Engineer: The site on this phosphoserine phosphatase mixes exposed hydrophobic side chains with charged ones, so a binder has to cover a greasy surface while satisfying the polar groups beside it.

The target sequence is: MVKFNLMKPCSNESPCLSVRLSDLERLILNIPYTPGVERLVYILKTLGYKIGIVSGGFTRVIDHIKQRFNLDYGFANTLEVKNGELTGRILGDILDGHQKGVILREVAHKEKLLPEQVIAVGDGANDLEMLSSASLGIAFNAKRYLRERAASSLSLPNLDALLYFLGISKTEISGLFEQKTLL

The starting design, a 69-residue minibinder, is: MGVKEVTPPEKTPEGSLVQYVYLETADGEYLKVELLVPGTDEEALRRYEEKVERFVRAVRYHIALYRRR

Here is the predicted structure of the unmutated complex.
Amino acid sequence: MVKFNLMKPCSNESPCLSVRLSDLERLILNIPYTPGVERLVYILKTLGYKIGIVSGGFTRVIDHIKQRFNLDYGFANTLEVKNGELTGRILGDILDGHQKGVILREVAHKEKLLPEQVIAVGDGANDLEMLSSASLGIAFNAKRYLRERAASSLSLPNLDALLYFLGISKTEISGLFEQKTLL
Amino acid sequence: MGVKEVTPPEKTPEGSLVQYVYLETADGEYLKVELLVPGTDEEALRRYEEKVERFVRAVRYHIALYRRR
Repeated sequence: MVKFNLMKPCSNESPCLSVRLSDLERLILNIPYTPGVERLVYILKTLGYKIGIVSGGFTRVIDHIKQRFNLDYGFANTLEVKNGELTGRILGDILDGHQKGVILREVAHKEKLLPEQVIAVGDGANDLEMLSSASLGIAFNAKRYLRERAASSLSLPNLDALLYFLGISKTEISGLFEQKTLL
Repeated sequence: MGVKEVTPPEKTPEGSLVQYVYLETADGEYLKVELLVPGTDEEALRRYEEKVERFVRAVRYHIALYRRR
């Protein structure tokens, strides 16, 4: 997943950064997704899970990911655009680690879920509050700081290993995913 | 299926306690999950025991949800 520095605003007198929307579109086409994410999302949605992504990145990128995987929720920072260019300003509240936790709790409340019904996955220190708000908080390929503070950690190349937390067998995973891909 | 084995706690060179929980699938495969706690003193041992208990309870809950569908 591509990360951007979203904290540096530009002024009208001295633009700090100018990025064309076309450059952002090329970045979106080349997003390096974590292996297994497509299988994970497809199978969880087939099983009736609601799935969201909460990121300190750009809403343009997160909206693309949400549409590509048919996610139920997507939250990110909204970058101001004027005359086809990013101004470097963030509209509204900055999506920091505390805000990630707030959003998770709000979505869980909206869906009428208890904390026991929520799974949260993250890799960075800014995910700690979000992970702590779920009964099953998983530090995935995370550094020691988060692994020590999260409920659990998993360091594997493929994200769909998370399906084993639900007791889903390798055979069940393969059968469900093959049904999607046979078209 | 579910929680198969929880290893005894081990000290890491970095000064943490580590414990592994093995989750077994219906196919007899295992997923090794790491539970890590900072420190090696009596407070760290108590935190790790709480962490293990909460983790096992959460996994069993989600497995039960899946199997009821």

Analyst: All structures and effects here come from computation, not from experiment. Each design is built on and compared with the best so far, which we call the reference.

Engineer: Does changing the binder's Thr25 to Val make it a weaker binder?

Analyst: No, it is predicted to be a stronger one, and it becomes the reference. The starting design has no reliably modelled placement. With Val25, in the third strand, the binder rests against target Tyr164 and forms a backbone hydrogen bond with target Lys170. Trading a hydroxyl for a methyl probably suits both the aromatic neighbour and the strand.

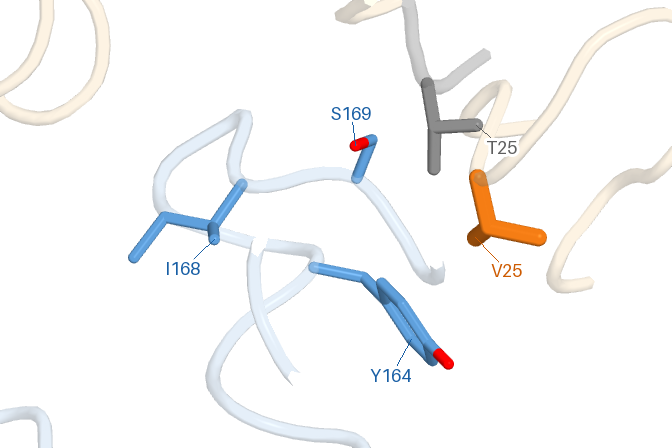
Thr25 to Val, with the old side chain gray, the new one orange, and target Tyr164, Ile168 and Ser169 blue. Only one of the repeated predictions is pictured each time, with dashes for its possible hydrogen bonds; only those that persist from model to model count as bonds in the text.

Engineer: Is the Leu36 to Glu variant worth pursuing?

Analyst: No, it is expected to bind worse. Leu36, in the fourth strand, lies against target Arg147 and Glu148, whereas with glutamate the binder's placement becomes uncertain. Losing nonpolar contact and adding negative charge near Glu148 may outweigh any attraction to Arg147.

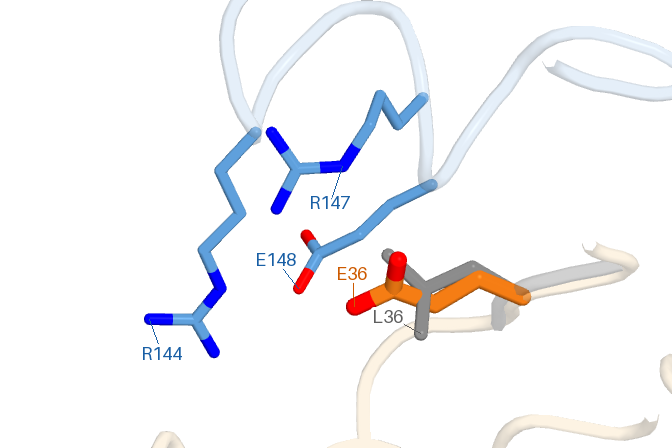
Leu36 to Glu, with target Arg144, Arg147 and Glu148.

Engineer: In your view, does Leu36 to Met make the binder stick better?

Analyst: Yes, predicted binding improves, and Met36 is carried forward. It touches the same target residues as leucine, Arg147 and Glu148. Its flexible, uncharged chain may fit their hydrocarbon stems more comfortably.

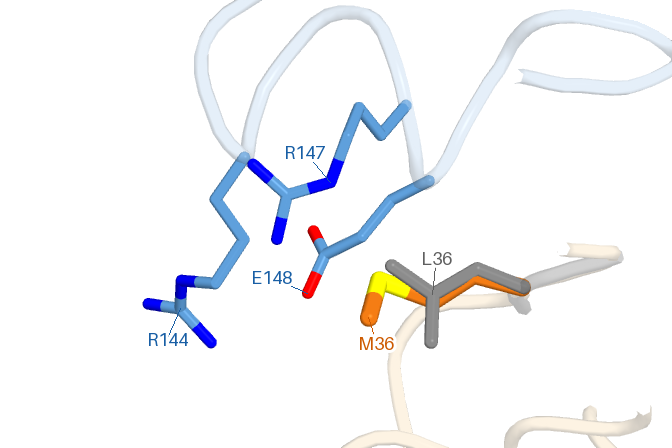
Leu36 to Met, with target Arg144, Arg147 and Glu148.

Engineer: What do Glu34 to Asp and Ala58 to Leu together do to binding?

Analyst: They weaken it in the prediction, so the reference stays. Asp34 keeps the salt bridge to target Arg147 and part of the hydrogen bonding to Ser153. In the binder's helix, position 58 keeps target Ser135 but exchanges Leu136 for Glu116, while binder Tyr61 and His62 lose target Gln117. The bulkier leucine may displace the helix, though the shorter acid could also contribute.

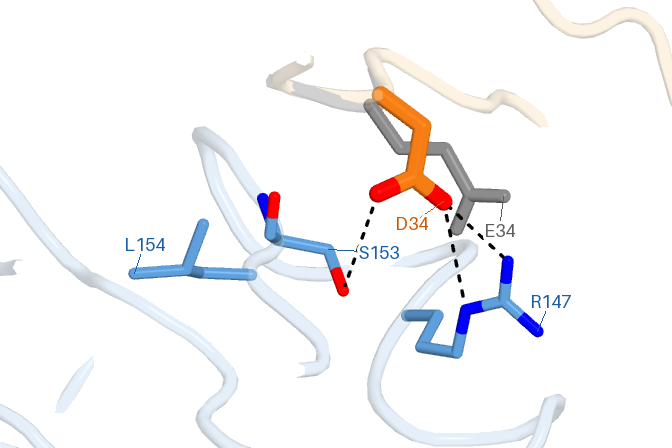
Glu34 to Asp, with target Arg147, Ser153 and Leu154.

Engineer: Does Tyr61 to Phe strengthen or weaken the complex?

Analyst: It weakens the modelled complex. Either ring sits against target Glu116 and Gln117, but farther along the helix, binder Tyr66 loses touch with target Gly167. Removing the hydroxyl may subtly change how the helix lies.

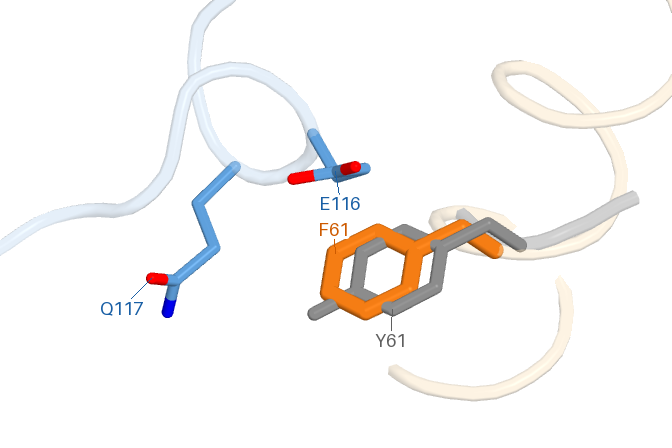
Tyr61 to Phe, with target Glu116 and Gln117.

Engineer: Do Val25 to Leu and Pro38 to Arg make this a weaker binder?

Analyst: Yes, far weaker by prediction. In the reference, Val25 meets target Tyr164 and Lys170, and Pro38, in the fourth strand, meets target Glu148. The new design finds no dependable binding arrangement. Losing valine's strand-favoring beta branch or proline's rigidity could be responsible, but the pair doesn't separate them.

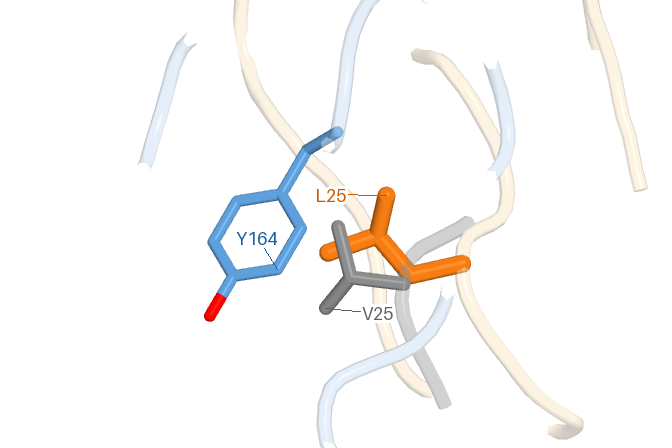
Val25 to Leu, with target Tyr164.

Engineer: Is Glu34 to Gln with Phe55 to Tyr worth pursuing?

Analyst: No, computed binding is far worse, and the binder no longer docks convincingly. Glutamine cannot make Glu34's salt bridge to target Arg147. Phe55, on the helix, nestles against target Leu136, Ser152 and Phe165, a largely nonpolar patch where a hydroxyl may be costly to bury. Either replacement could do the damage.

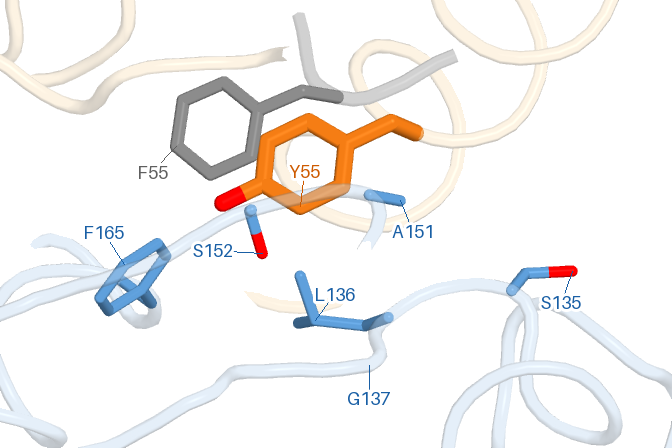
Phe55 to Tyr, with target residues including Leu136, Ser152 and Phe165.

Engineer: Would you say Thr7 to Ser plus Ile63 to Val makes the binder stick better?

Analyst: Yes, predicted binding improves, and both enter the reference. Loop position 7 has no lasting contact with the target either way, and helix position 63 touches target Gly167 before and after. Both side chains get smaller, but the contacts don't explain the gain.

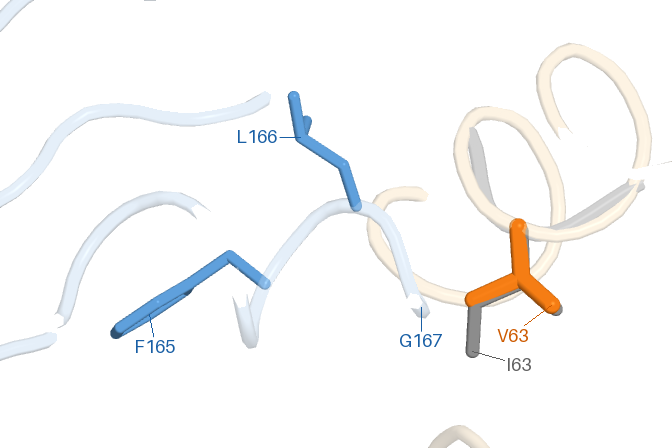
Ile63 to Val, with target Phe165, Leu166 and Gly167.

Engineer: What does Tyr61 to Phe do to binding on this new reference?

Analyst: It greatly weakens predicted binding. The ring still lies against target Glu116 and Gln117, yet the binder shifts on the target. The hydroxyl may help set the orientation in this sequence, although no hydrogen bond from it to the target is evident.

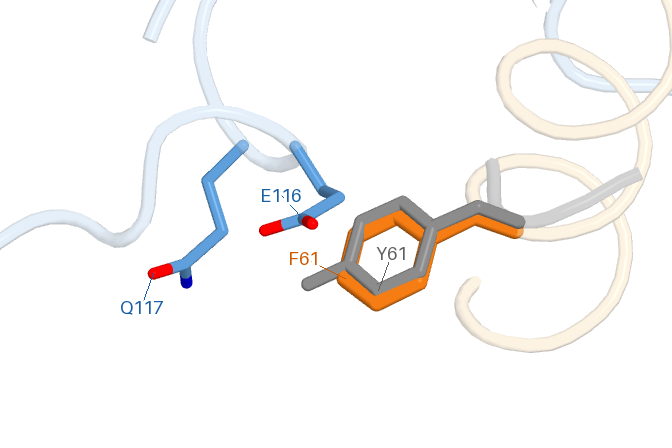
Tyr61 to Phe, with target Glu116 and Gln117.

Engineer: Does Asp27 to Glu strengthen or weaken the complex?

Analyst: It does neither in the model, so Asp27 stays. Neither acid engages the target consistently from this loop, which probably explains why extra length with the same charge matters little.

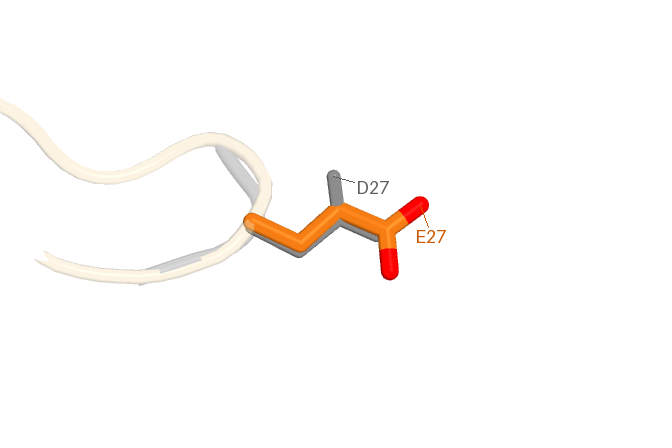
Asp27 to Glu, with no target residue near enough to draw.

Engineer: Does Val25 to Ile make this a weaker binder?

Analyst: No, expected binding is about unchanged, and Val25 stays. Isoleucine preserves the contact with target Tyr164 and the backbone hydrogen bond to Lys170. Both side chains are nonpolar and beta-branched, which seems to suit this position.

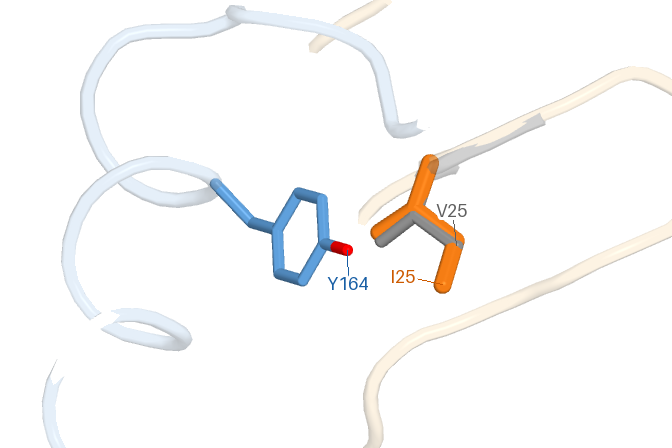
Val25 to Ile, with target Tyr164.

Engineer: Is Ala26 to Gly combined with Tyr61 to Phe worth pursuing?

Analyst: No, it is predicted to bind worse. Ala26 grazes target Lys170, and glycine gives that up and may loosen the third strand. Phe61 retains target Glu116 and Gln117. Since Phe61 alone already harms this reference, the loss can't be pinned on glycine.

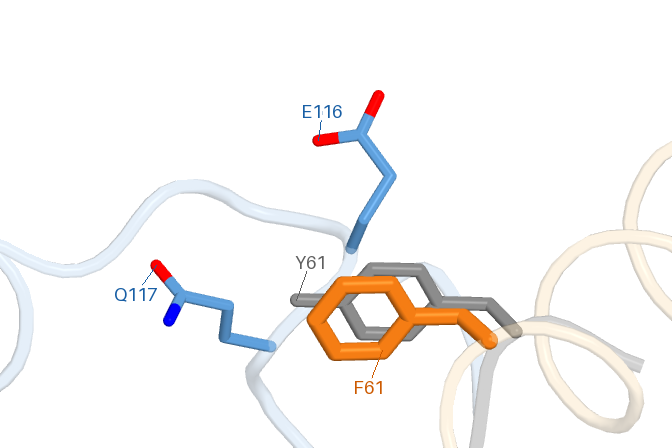
Tyr61 to Phe, with target Glu116 and Gln117.

Engineer: Do you think Met1 to Val and Leu65 to Val make the binder stick better?

Analyst: No, they make computed binding worse. At the binder's N-terminus, Val1 touches target Gly167 and Ser169 just as methionine does. Helix position 65 loses a glancing contact with target Tyr49, while binder His62 gains one with target Leu136. These small changes explain little, though valine's poor fit in helices might contribute.

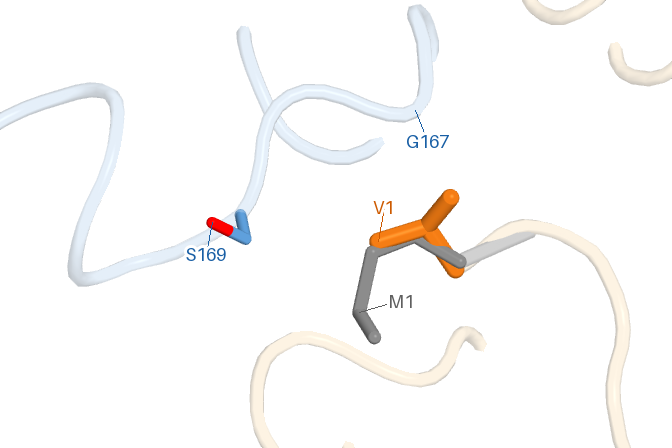
Met1 to Val, with target Gly167 and Ser169.

Engineer: What does Tyr48 to Leu together with Tyr61 to Phe do to binding?

Analyst: It greatly strengthens predicted binding, and both are carried forward. Helix position 48 makes no persistent target contact with either side chain, and position 61 keeps target Glu116 and Gln117, so the contacts offer no explanation. Because Phe61 alone does far worse on the same reference, Leu48 makes the difference here, perhaps through the binder's internal packing. Whether Leu48 would help with Tyr61 is unknown.

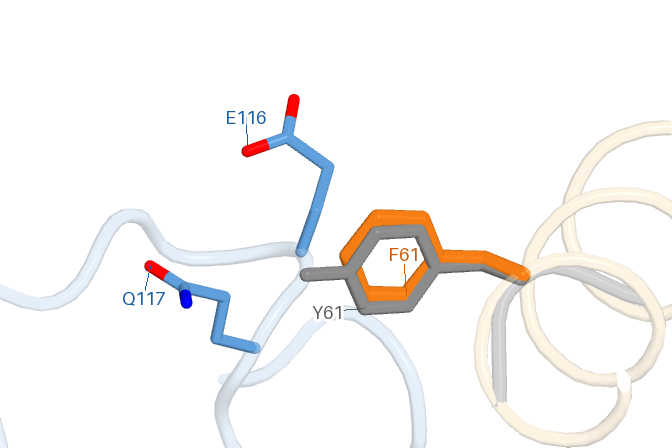
Tyr61 to Phe, with target Glu116 and Gln117.

Engineer: Do Pro38 to Arg and Lys51 to Met strengthen or weaken the complex?

Analyst: They weaken the modelled complex. Arg38 gives up proline's contact with target Glu148 and brings positive charge close to target Arg149. On the helix, Met51 still touches target Ala151 but cannot donate lysine's hydrogen bonds to the backbone of Glu148 and Ala150. Both changes look unfavorable, and a new salt bridge from binder Glu14 to target Arg144 apparently fails to compensate.

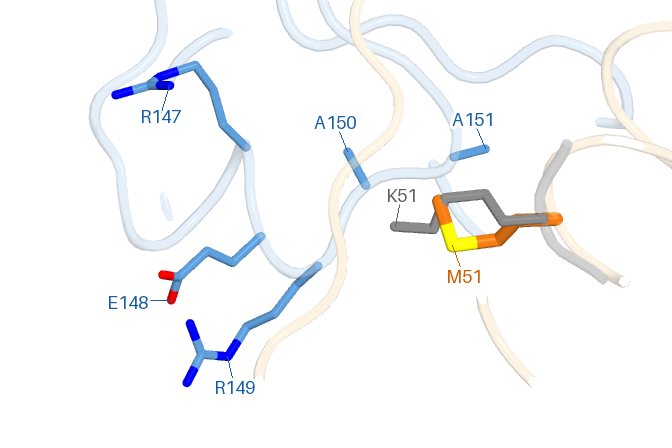
Lys51 to Met, with target Arg147, Glu148, Arg149, Ala150 and Ala151.

Engineer: Do Glu29 to Phe and Tyr66 to Asn make this a weaker binder?

Analyst: Yes, much weaker in the prediction. Phe29, in the fourth strand, forfeits the salt bridge to target Lys170. Tyr66 lies against target Leu47, Gly167, Ile168 and Glu172, and hydrogen bonds to that glutamate. The smaller Asn66 instead hydrogen bonds to target Tyr49 and the backbone of Leu166, and binder His62 also gains a bond to Tyr49. These polar links probably cannot repay the combined loss of the ring and the charge pair.

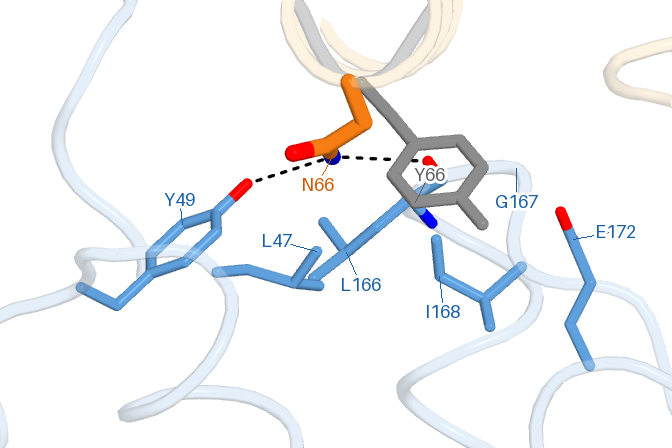
Tyr66 to Asn, with target Leu47, Tyr49, Leu166, Gly167, Ile168 and Glu172.

Engineer: Which design comes out best overall?

Analyst: The one carrying Thr7 to Ser, Thr25 to Val, Leu36 to Met, Tyr48 to Leu, Tyr61 to Phe and Ile63 to Val. It is predicted to bind far better than the start, with a confidently modelled interface.

Its sequence is: MGVKEVSPPEKTPEGSLVQYVYLEVADGEYLKVELMVPGTDEEALRRLEEKVERFVRAVRFHVALYRRR

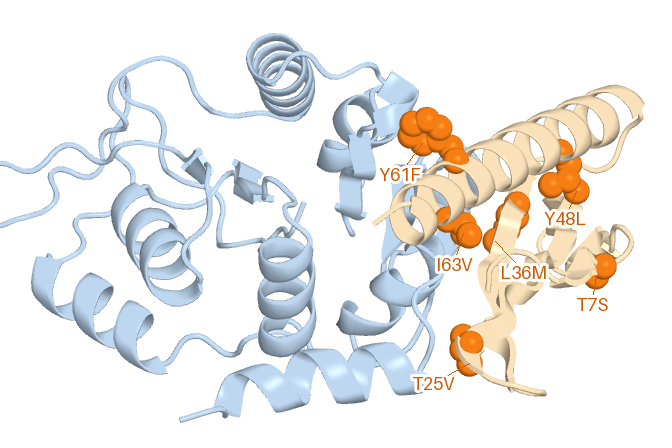
The whole final complex, with the target pale blue, the binder pale orange, and side chains that differ from the start as orange spheres.

Engineer: So what does this target want from a binder?

Analyst: The predictions favor a nonpolar core over target Tyr164 and Phe165, supplied by binder Leu23, Val25, Leu31 and Val33 in the strands and Phe55 and Val59 in the helix. Position 25 does best with valine or isoleucine, and position 36 with flexible, uncharged methionine. Around that core, they favor matched polar groups: binder Glu34 with target Arg147 and Ser153, Glu29 with target Lys170, and Lys51 with the target backbone at Glu148 and Ala150. Toward the helix's end, binder His62 and Tyr66 offer rings that both pack and hydrogen bond. Phe61 is favored only alongside Leu48, and otherwise tyrosine does better.

The predictions disfavor an acid at binder position 36. With less certainty, since these come paired with other replacements, they also argue against shortening or neutralizing Glu34, arginine at 38, leucine at 25 or 58, a hydroxyl on Phe55, and giving up the charges at 29 and 51 or the ring at 66.